A tryptophan, flanked by others of its kind, lies at the heart of this site on the ligand-binding protein SH3 from an Acidobacteriota bacterium. Around these broad aromatic rings run loops rich in charged residues. The binder is a helical miniprotein of 83 residues. All structures and binding effects described here come from computation, not from experiment.

Target sequence: MQTPHRKVRIKLEHRIEYPDPIRVEAGERVNVGREDADSPGWKWCKAADGREGWVPVELLSGEGAEATVLQDYSARELEVRPGEEVIVEEARHDWLLVRNGEGKRGWIPAWNTEPL

Starting binder: SAEEAAERIVEALRDGDEEGLAEAIRELLRDEDDPNEAFSSFLRAARRIAFLLAEGASVEELQEKFPGLFEAHPELAEALRRR

A model of the two together, with the target as the first chain:
């Protein structure tokens, strides 16, 4: 069982430049594009509602151009500024799913952070 | 031109200019068939490149770590070497 309350400090700002990315529920089918050669472990997917975004490969069941999503997932990112402290909820392929002091959740690059 | 856009991208990378970086990437990619994927992939790589450049990474190291980006946009390596 992993420790649920790891905190990190933000050392580099992160801005959201791709609004409204893919959001899916477990059991949804998605179109699966290529894995990102520069960020392995992520595939570009498109949901039935037309939203697109990067999905961790371990959350996709199947091979080829379509897959079933294995759990609820949002590609939403979180804007953060240096000096903020956030709680890490998940870590996948050099990105962290974090929660800030306002209760907002989103993905940020792990390299934008440092240990407390 | 591609060379001019690459120069603007490199300038933004070295200056830590996040807003200028996103704008220059969008300009370089304006004729792409799948602009959302291309933009997101480029921006994710570019953000990590800016971090690595600030830590002293060489162009050769960046080409090894980001083969997709430099294969798609070979003009970036030249622009990085000039700056």
């Amino acid at each position: 069982m992993q420790t649920p309350h790891r905190k990190v400090r933000i050392k580099l700002e992160h801005r959201i430049e791709y609004p409204d990315p893919i959001r899916v529920e477990a059991g949804e089918r998605v179109n699966v594009g290529r894995e990102d050669a520069d960020s392995p472990g992520w595939k570009w997917c498109k949901a039935a509602d037309g939203r697109e975004g990067w999905v961790p490969v371990e959350l996709l069941s199947g091979e080829g151009a379509e897959a079933t999503v294995l759990q609820d997932y949002s590609a939403r990112e979180l804007e953060v500024r240096p000096g903020e402290e956030v709680i890490v909820e998940e870590a996948r392929h050099d990105w962290l799913l974090v929660r800030n002091g306002e209760g907002k959740r989103g993905w940020i690059p792990a390299w934008n952070t440092e240990p407390l | 031109s591609a060379e001019e856009a690459a120069e603007r991208i490199v300038e933004a990378l070295r200056d830590g200019d996040e807003e200028g970086l996103a704008e220059a990437i969008r300009e370089l990619l304006r004729d792409e068939d799948d602009p959302n994927e291309a933009f997101s992939s480029f921006l994710r790589a570019a953000r990590r490149i800016a971090f690595l450049l600030a830590e002293g990474a060489s162009v050769e190291e960046l080409q090894e770590k980001f083969p997709g980006l430099f294969e798609a946009h070979p003009e970036l390596a030249e622009a990085l070497r000039r700056r």

That tryptophan is the target's W54, and the binder's third helix lies across it and its neighbours W42, W44 and W95. The second helix faces the target's R15 and E17, while the start of the fifth meets its D38. Each trial makes one replacement in the parent sequence, meaning the best design so far.

## Trial 1: G68S

The binder's G68, in the fifth helix, hydrogen-bonds through its backbone to the target's D38. Relative to the parent sequence, G68S leaves the predicted association essentially unaltered. Serine keeps the bond, as suits a contact that needs no side chain. The parent sequence stays.

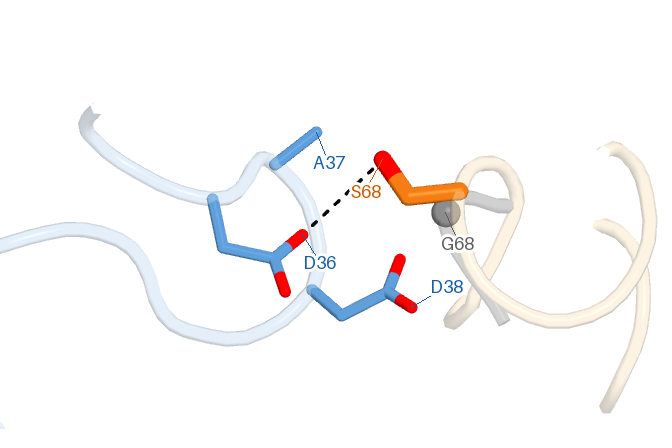
G68S beside the target's D36, A37 and D38, with the old side chain gray, the new one orange and target residues blue. Only one of the repeated predictions is pictured each time, with dashes for its possible hydrogen bonds; the discussion ignores those that don't recur across predictions.

## Trial 2: R26Y

From the second helix, the binder's R26 forms a salt bridge with the target's E17 and a hydrogen bond to its backbone. The R26Y variant's predicted affinity decreases. Tyrosine finds no lasting contact, probably because it lacks arginine's charge and flexible reach. R26 is kept.

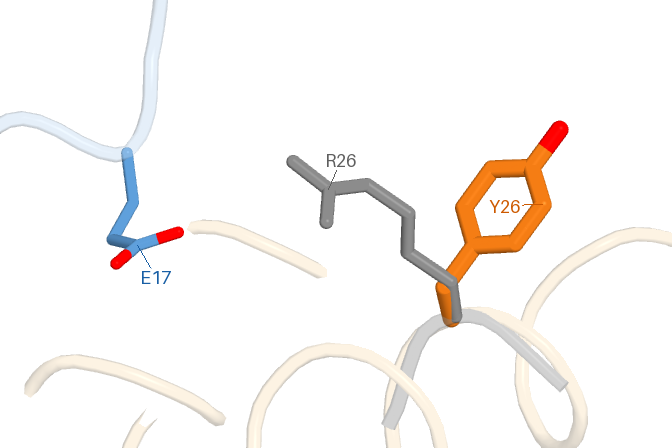
R26Y with the target's E17.

## Trial 3: R26E

Glutamate now replaces the same arginine, the partner of the target's E17. The prediction for R26E is a worse binder. The variant has no reliable modelled placement, so its contacts cannot be read, though an acid facing an acid would plausibly be repelled. R26 remains.

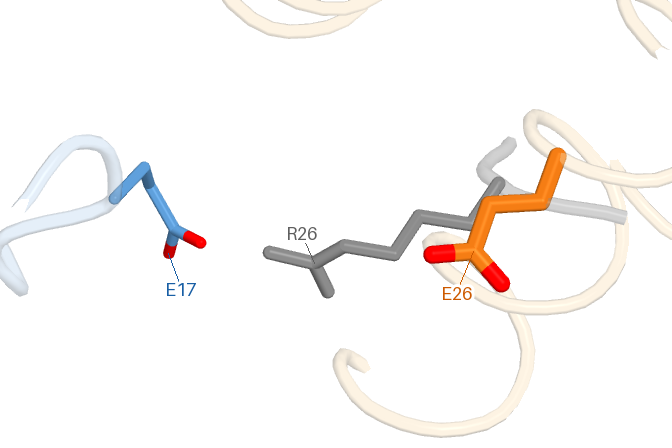
R26E with the target's E17.

## Trial 4: E32D

The binder's E32 sits in a loop and has no consistent contact with the target. Shortening it to aspartate strengthens the predicted association. D32 makes no regular contact either, so the interface does not explain the gain. E32D enters the parent sequence.

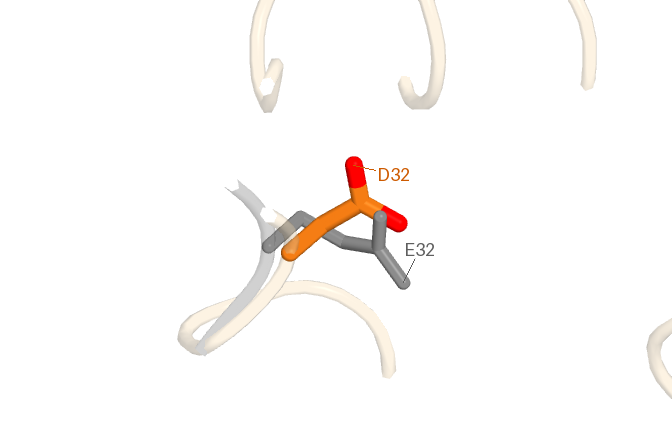
E32D, with no target residue near enough to draw.

## Trial 5: E18K

The binder's E18, in the second helix, only grazes the target's R15. The E18K variant's computed affinity increases. Lysine rests against the target's E13, and a positive charge may suit that acidic neighbour, although no salt bridge is seen in this variant. E18K is carried forward.

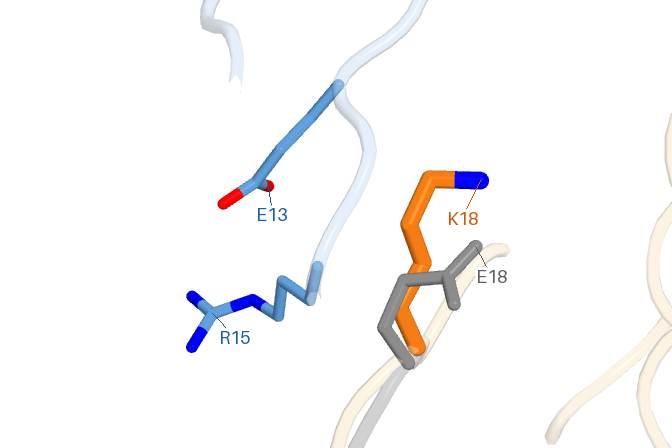
E18K with the target's E13 and R15.

## Trial 6: E37A

In the third helix, the binder's E37 lies against the target's R34, W44 and W54, forming a salt bridge with R34. For E37A, the prediction is little change in binding. Alanine still touches R34 and W44. Among other shifts, the binder's D32 now pairs with R34 and its K18 with the target's E13, which may offset the lost bridge. The parent sequence keeps E37.

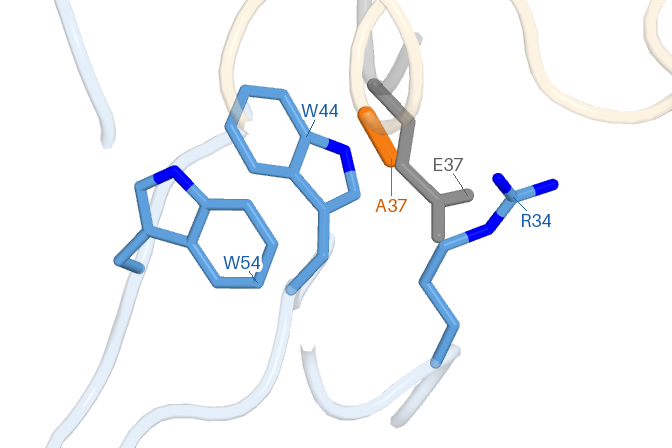
E37A with the target's R34, W44 and W54.

## Trial 7: R48Y

The binder's R48, further along the third helix, touches the target's W111 and forms a salt bridge with its D94. Relative to the parent sequence, R48Y greatly weakens the modelled association. Tyrosine keeps W111 but loses D94, and new contacts by the binder's R47 and F51 do not make up the difference. The charge pair probably matters, and R48 stays.

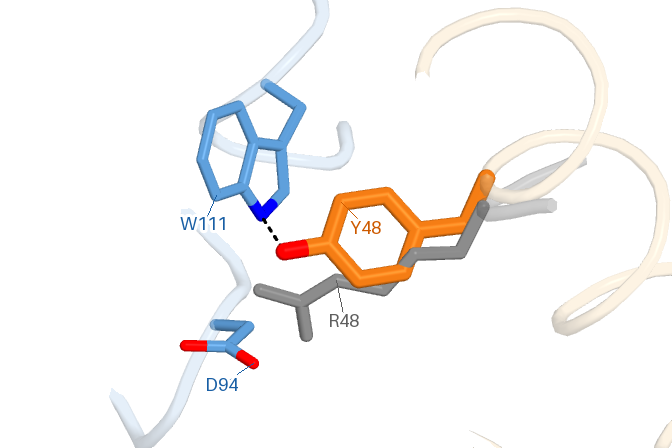
R48Y with the target's D94 and W111.

## Trial 8: R44Y

The binder's R44, in the middle of the third helix, nestles among the target's W42, W54 and W95. The R44Y variant's predicted affinity falls. Tyrosine hydrogen-bonds to the target's E77 but touches only W95 of the three rings. Arginine's long, flat-tipped cation likely suits this cluster better, since aromatic faces attract positive charge. R44 is retained.

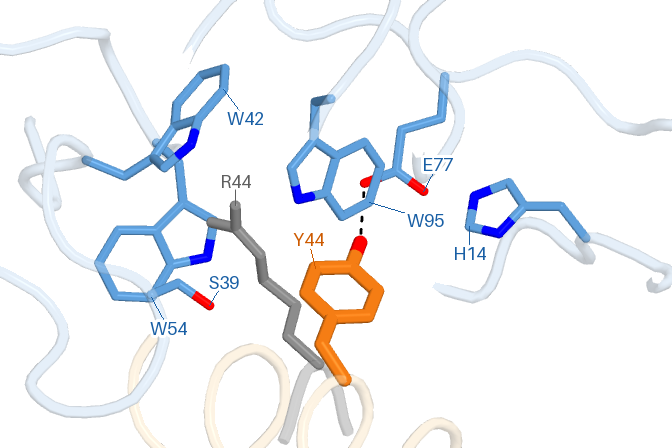
R44Y with the target's H14, S39, W42, W54, E77 and W95.

## Trial 9: A45L

The binder's neighbouring A45 just brushes the target's D38. A45L is predicted to be a much worse binder. Leucine presses against D38, and its greasy bulk may crowd the loop or shield the carboxylate from water. More contact need not be better contact, and alanine stays.

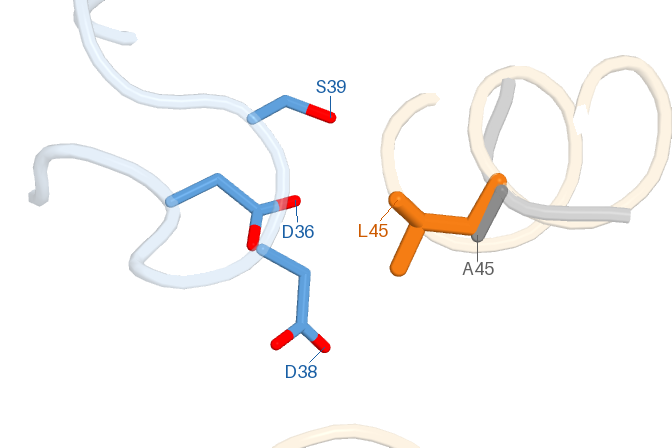
A45L with the target's D36, D38 and S39.

## Trial 10: L43F

The binder's L43, also in the third helix, rests on the target's E17. L43F weakens the predicted association. Phenylalanine still meets E17, but the binder's N36 loses the target's Y18 and its R44 loses W42, suggesting that the larger ring nudges the helix out of place. L43 is kept.

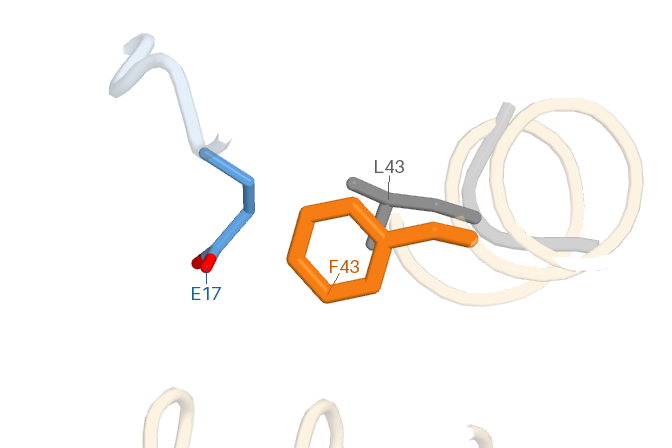
L43F with the target's E17.

## Trial 11: S40T

From the third helix, the binder's S40 touches the target's W44 and W54 and hydrogen-bonds to W54. The S40T variant's computed affinity increases greatly. Threonine keeps that bond and now packs against the target's Y18 instead of the tryptophans. Its extra methyl group probably fills space beside the ring while the hydroxyl stays engaged. S40T joins the parent sequence.

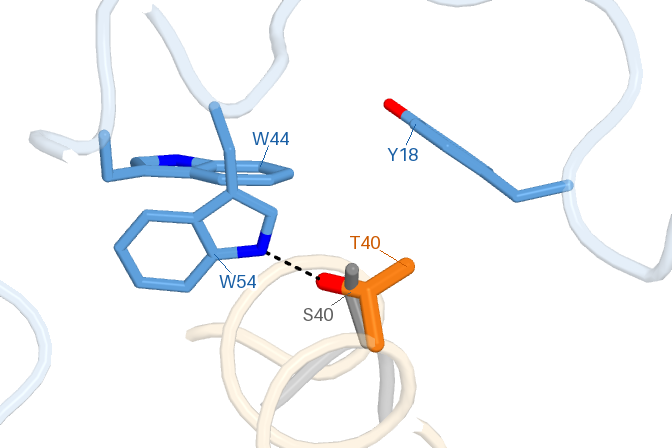
S40T with the target's Y18, W44 and W54.

## Trial 12: F51A

The binder's F51, late in the third helix, leans on the target's W111. F51A brings no real change in predicted binding. Alanine scarcely reaches W111, so this ring contact appears to contribute little. The parent sequence is unchanged.

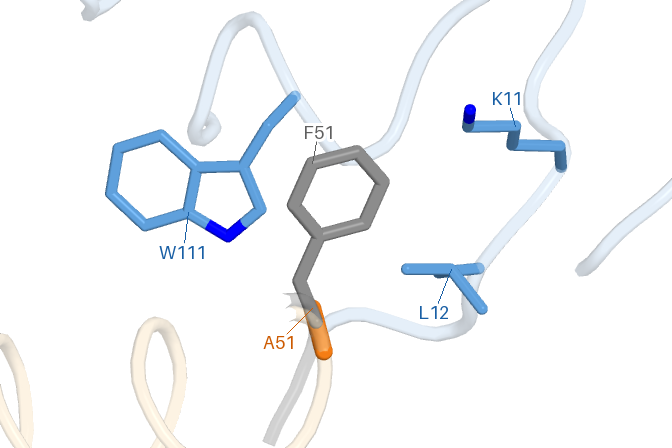
F51A with the target's K11, L12 and W111.

## Trial 13: F51H

Histidine next takes the place of the phenylalanine beside the target's W111. Relative to the parent sequence, F51H leaves the modelled association about the same. The smaller, more polar ring still lies against W111, and together with the alanine result this suggests a tolerant position. F51 remains.

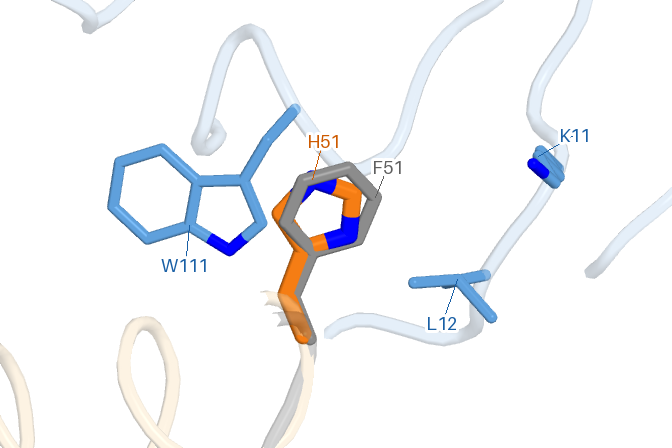
F51H with the target's K11, L12 and W111.

## Trial 14: R44I

This trial returns to the binder's R44, among the target's W42, W54 and W95. The R44I variant's predicted affinity drops sharply. No dependable bound arrangement emerges. Isoleucine is short, branched and, like tyrosine, uncharged, so the tryptophans seem to need more than a hydrophobic partner. R44 stays.

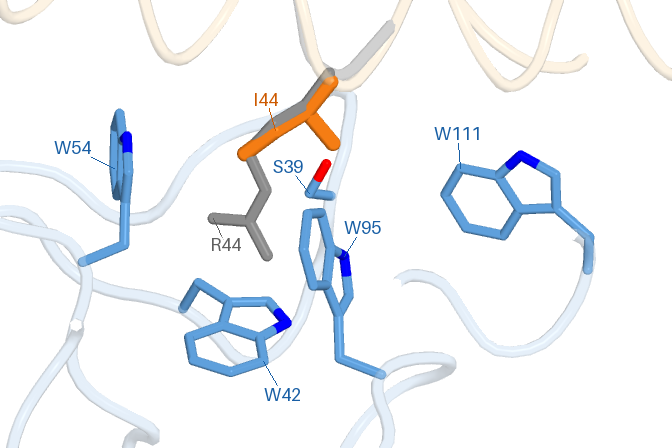
R44I laid onto the earlier design's pose, with the target's S39, W42, W54, W95 and W111.

## Trial 15: A22K

In the second helix, the binder's A22 sits against the target's E17. The prediction for A22K is a far worse binder. Lysine forms a salt bridge with E17 but also brings its charge near the target's R15, and the binder's F39 loses its contact with E17. Repulsion and crowding probably outweigh the new pair. A22 is kept.

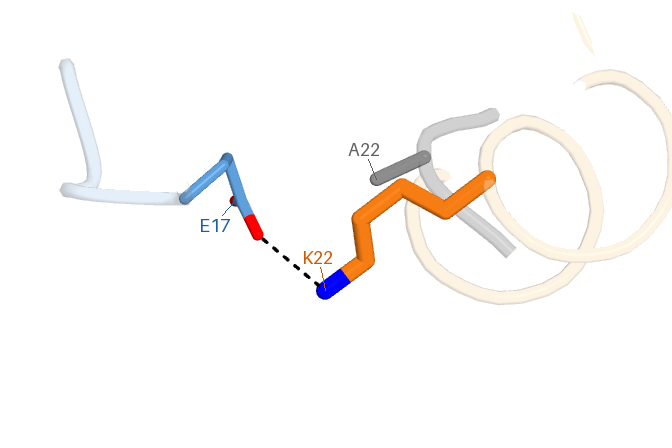
A22K with the target's E17.

## Trial 16: R48Y

R48Y is tried again, now in the parent sequence carrying T40, where the binder's R48 still engages the target's D94 and W111. It greatly weakens the predicted association here too. This time the variant cannot be placed with confidence, but the outcome is consistent with a need for the D94 salt bridge. R48 remains.

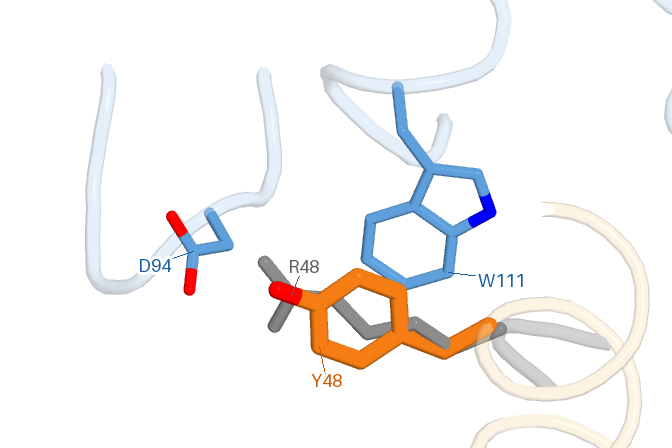
R48Y laid onto the earlier design's pose, with the target's D94 and W111.

## Trial 17: T40V

The binder's T40 touches the target's Y18 and hydrogen-bonds to its W54, and valine has nearly the same shape with a methyl in place of the hydroxyl. The T40V variant's computed affinity decreases greatly. Valine contacts the target's Y18, W44 and W54 but cannot make the hydrogen bond, and the binder's S41 loses its packing against W54. The hydroxyl shared by serine and threonine therefore looks central. T40 stays.

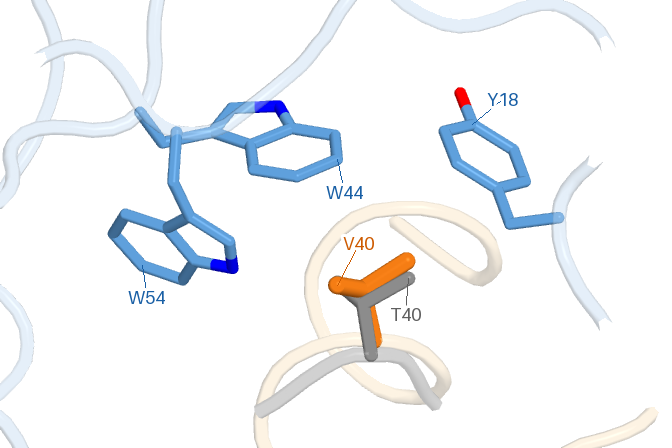
T40V with the target's Y18, W44 and W54.

## The resulting design

The best design overall carries E18K, E32D and S40T. It is predicted to bind far better than the starting binder, with a confidently modelled interface.

Final binder: SAEEAAERIVEALRDGDKEGLAEAIRELLRDDDDPNEAFTSFLRAARRIAFLLAEGASVEELQEKFPGLFEAHPELAEALRRR

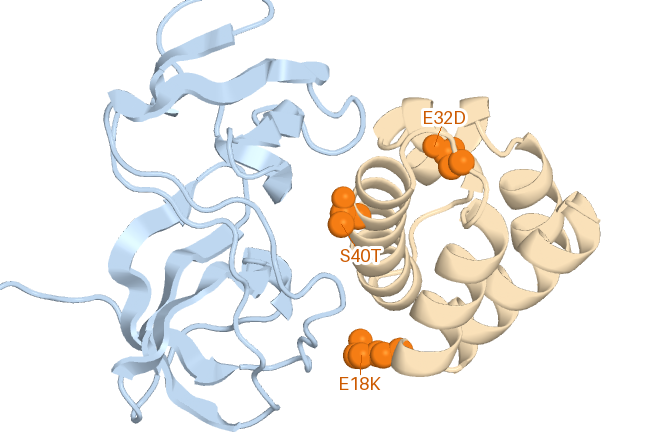
The whole final complex, with the target pale blue, the binder pale orange and side chains that differ from the start as orange spheres.

## What this target wants

The predictions favor a binder anchored by three positions on its third helix. Position 40 does best with threonine, which offers a hydroxyl to the target's W54 and packing to its Y18. Position 44 favors arginine among the target's W42, W54 and W95, and position 48 favors arginine reaching its D94 and W111. On the second helix, arginine at 26 holds the backbone of the target's E17, and lysine is preferred to glutamate at 18, near the target's E13. Aspartate at binder position 32 helps for reasons the contacts do not reveal.

Binder positions 37, 51 and 68 accept the replacements tried with little predicted effect. The changes to avoid are removing the hydroxyl at 40, giving up the arginines at 26, 44 or 48, and adding bulk at 22, 43 or 45, where alanine, leucine and alanine fare better. Aromatic as this site is, the predictions favor well-placed polar and positive groups over added hydrophobic bulk.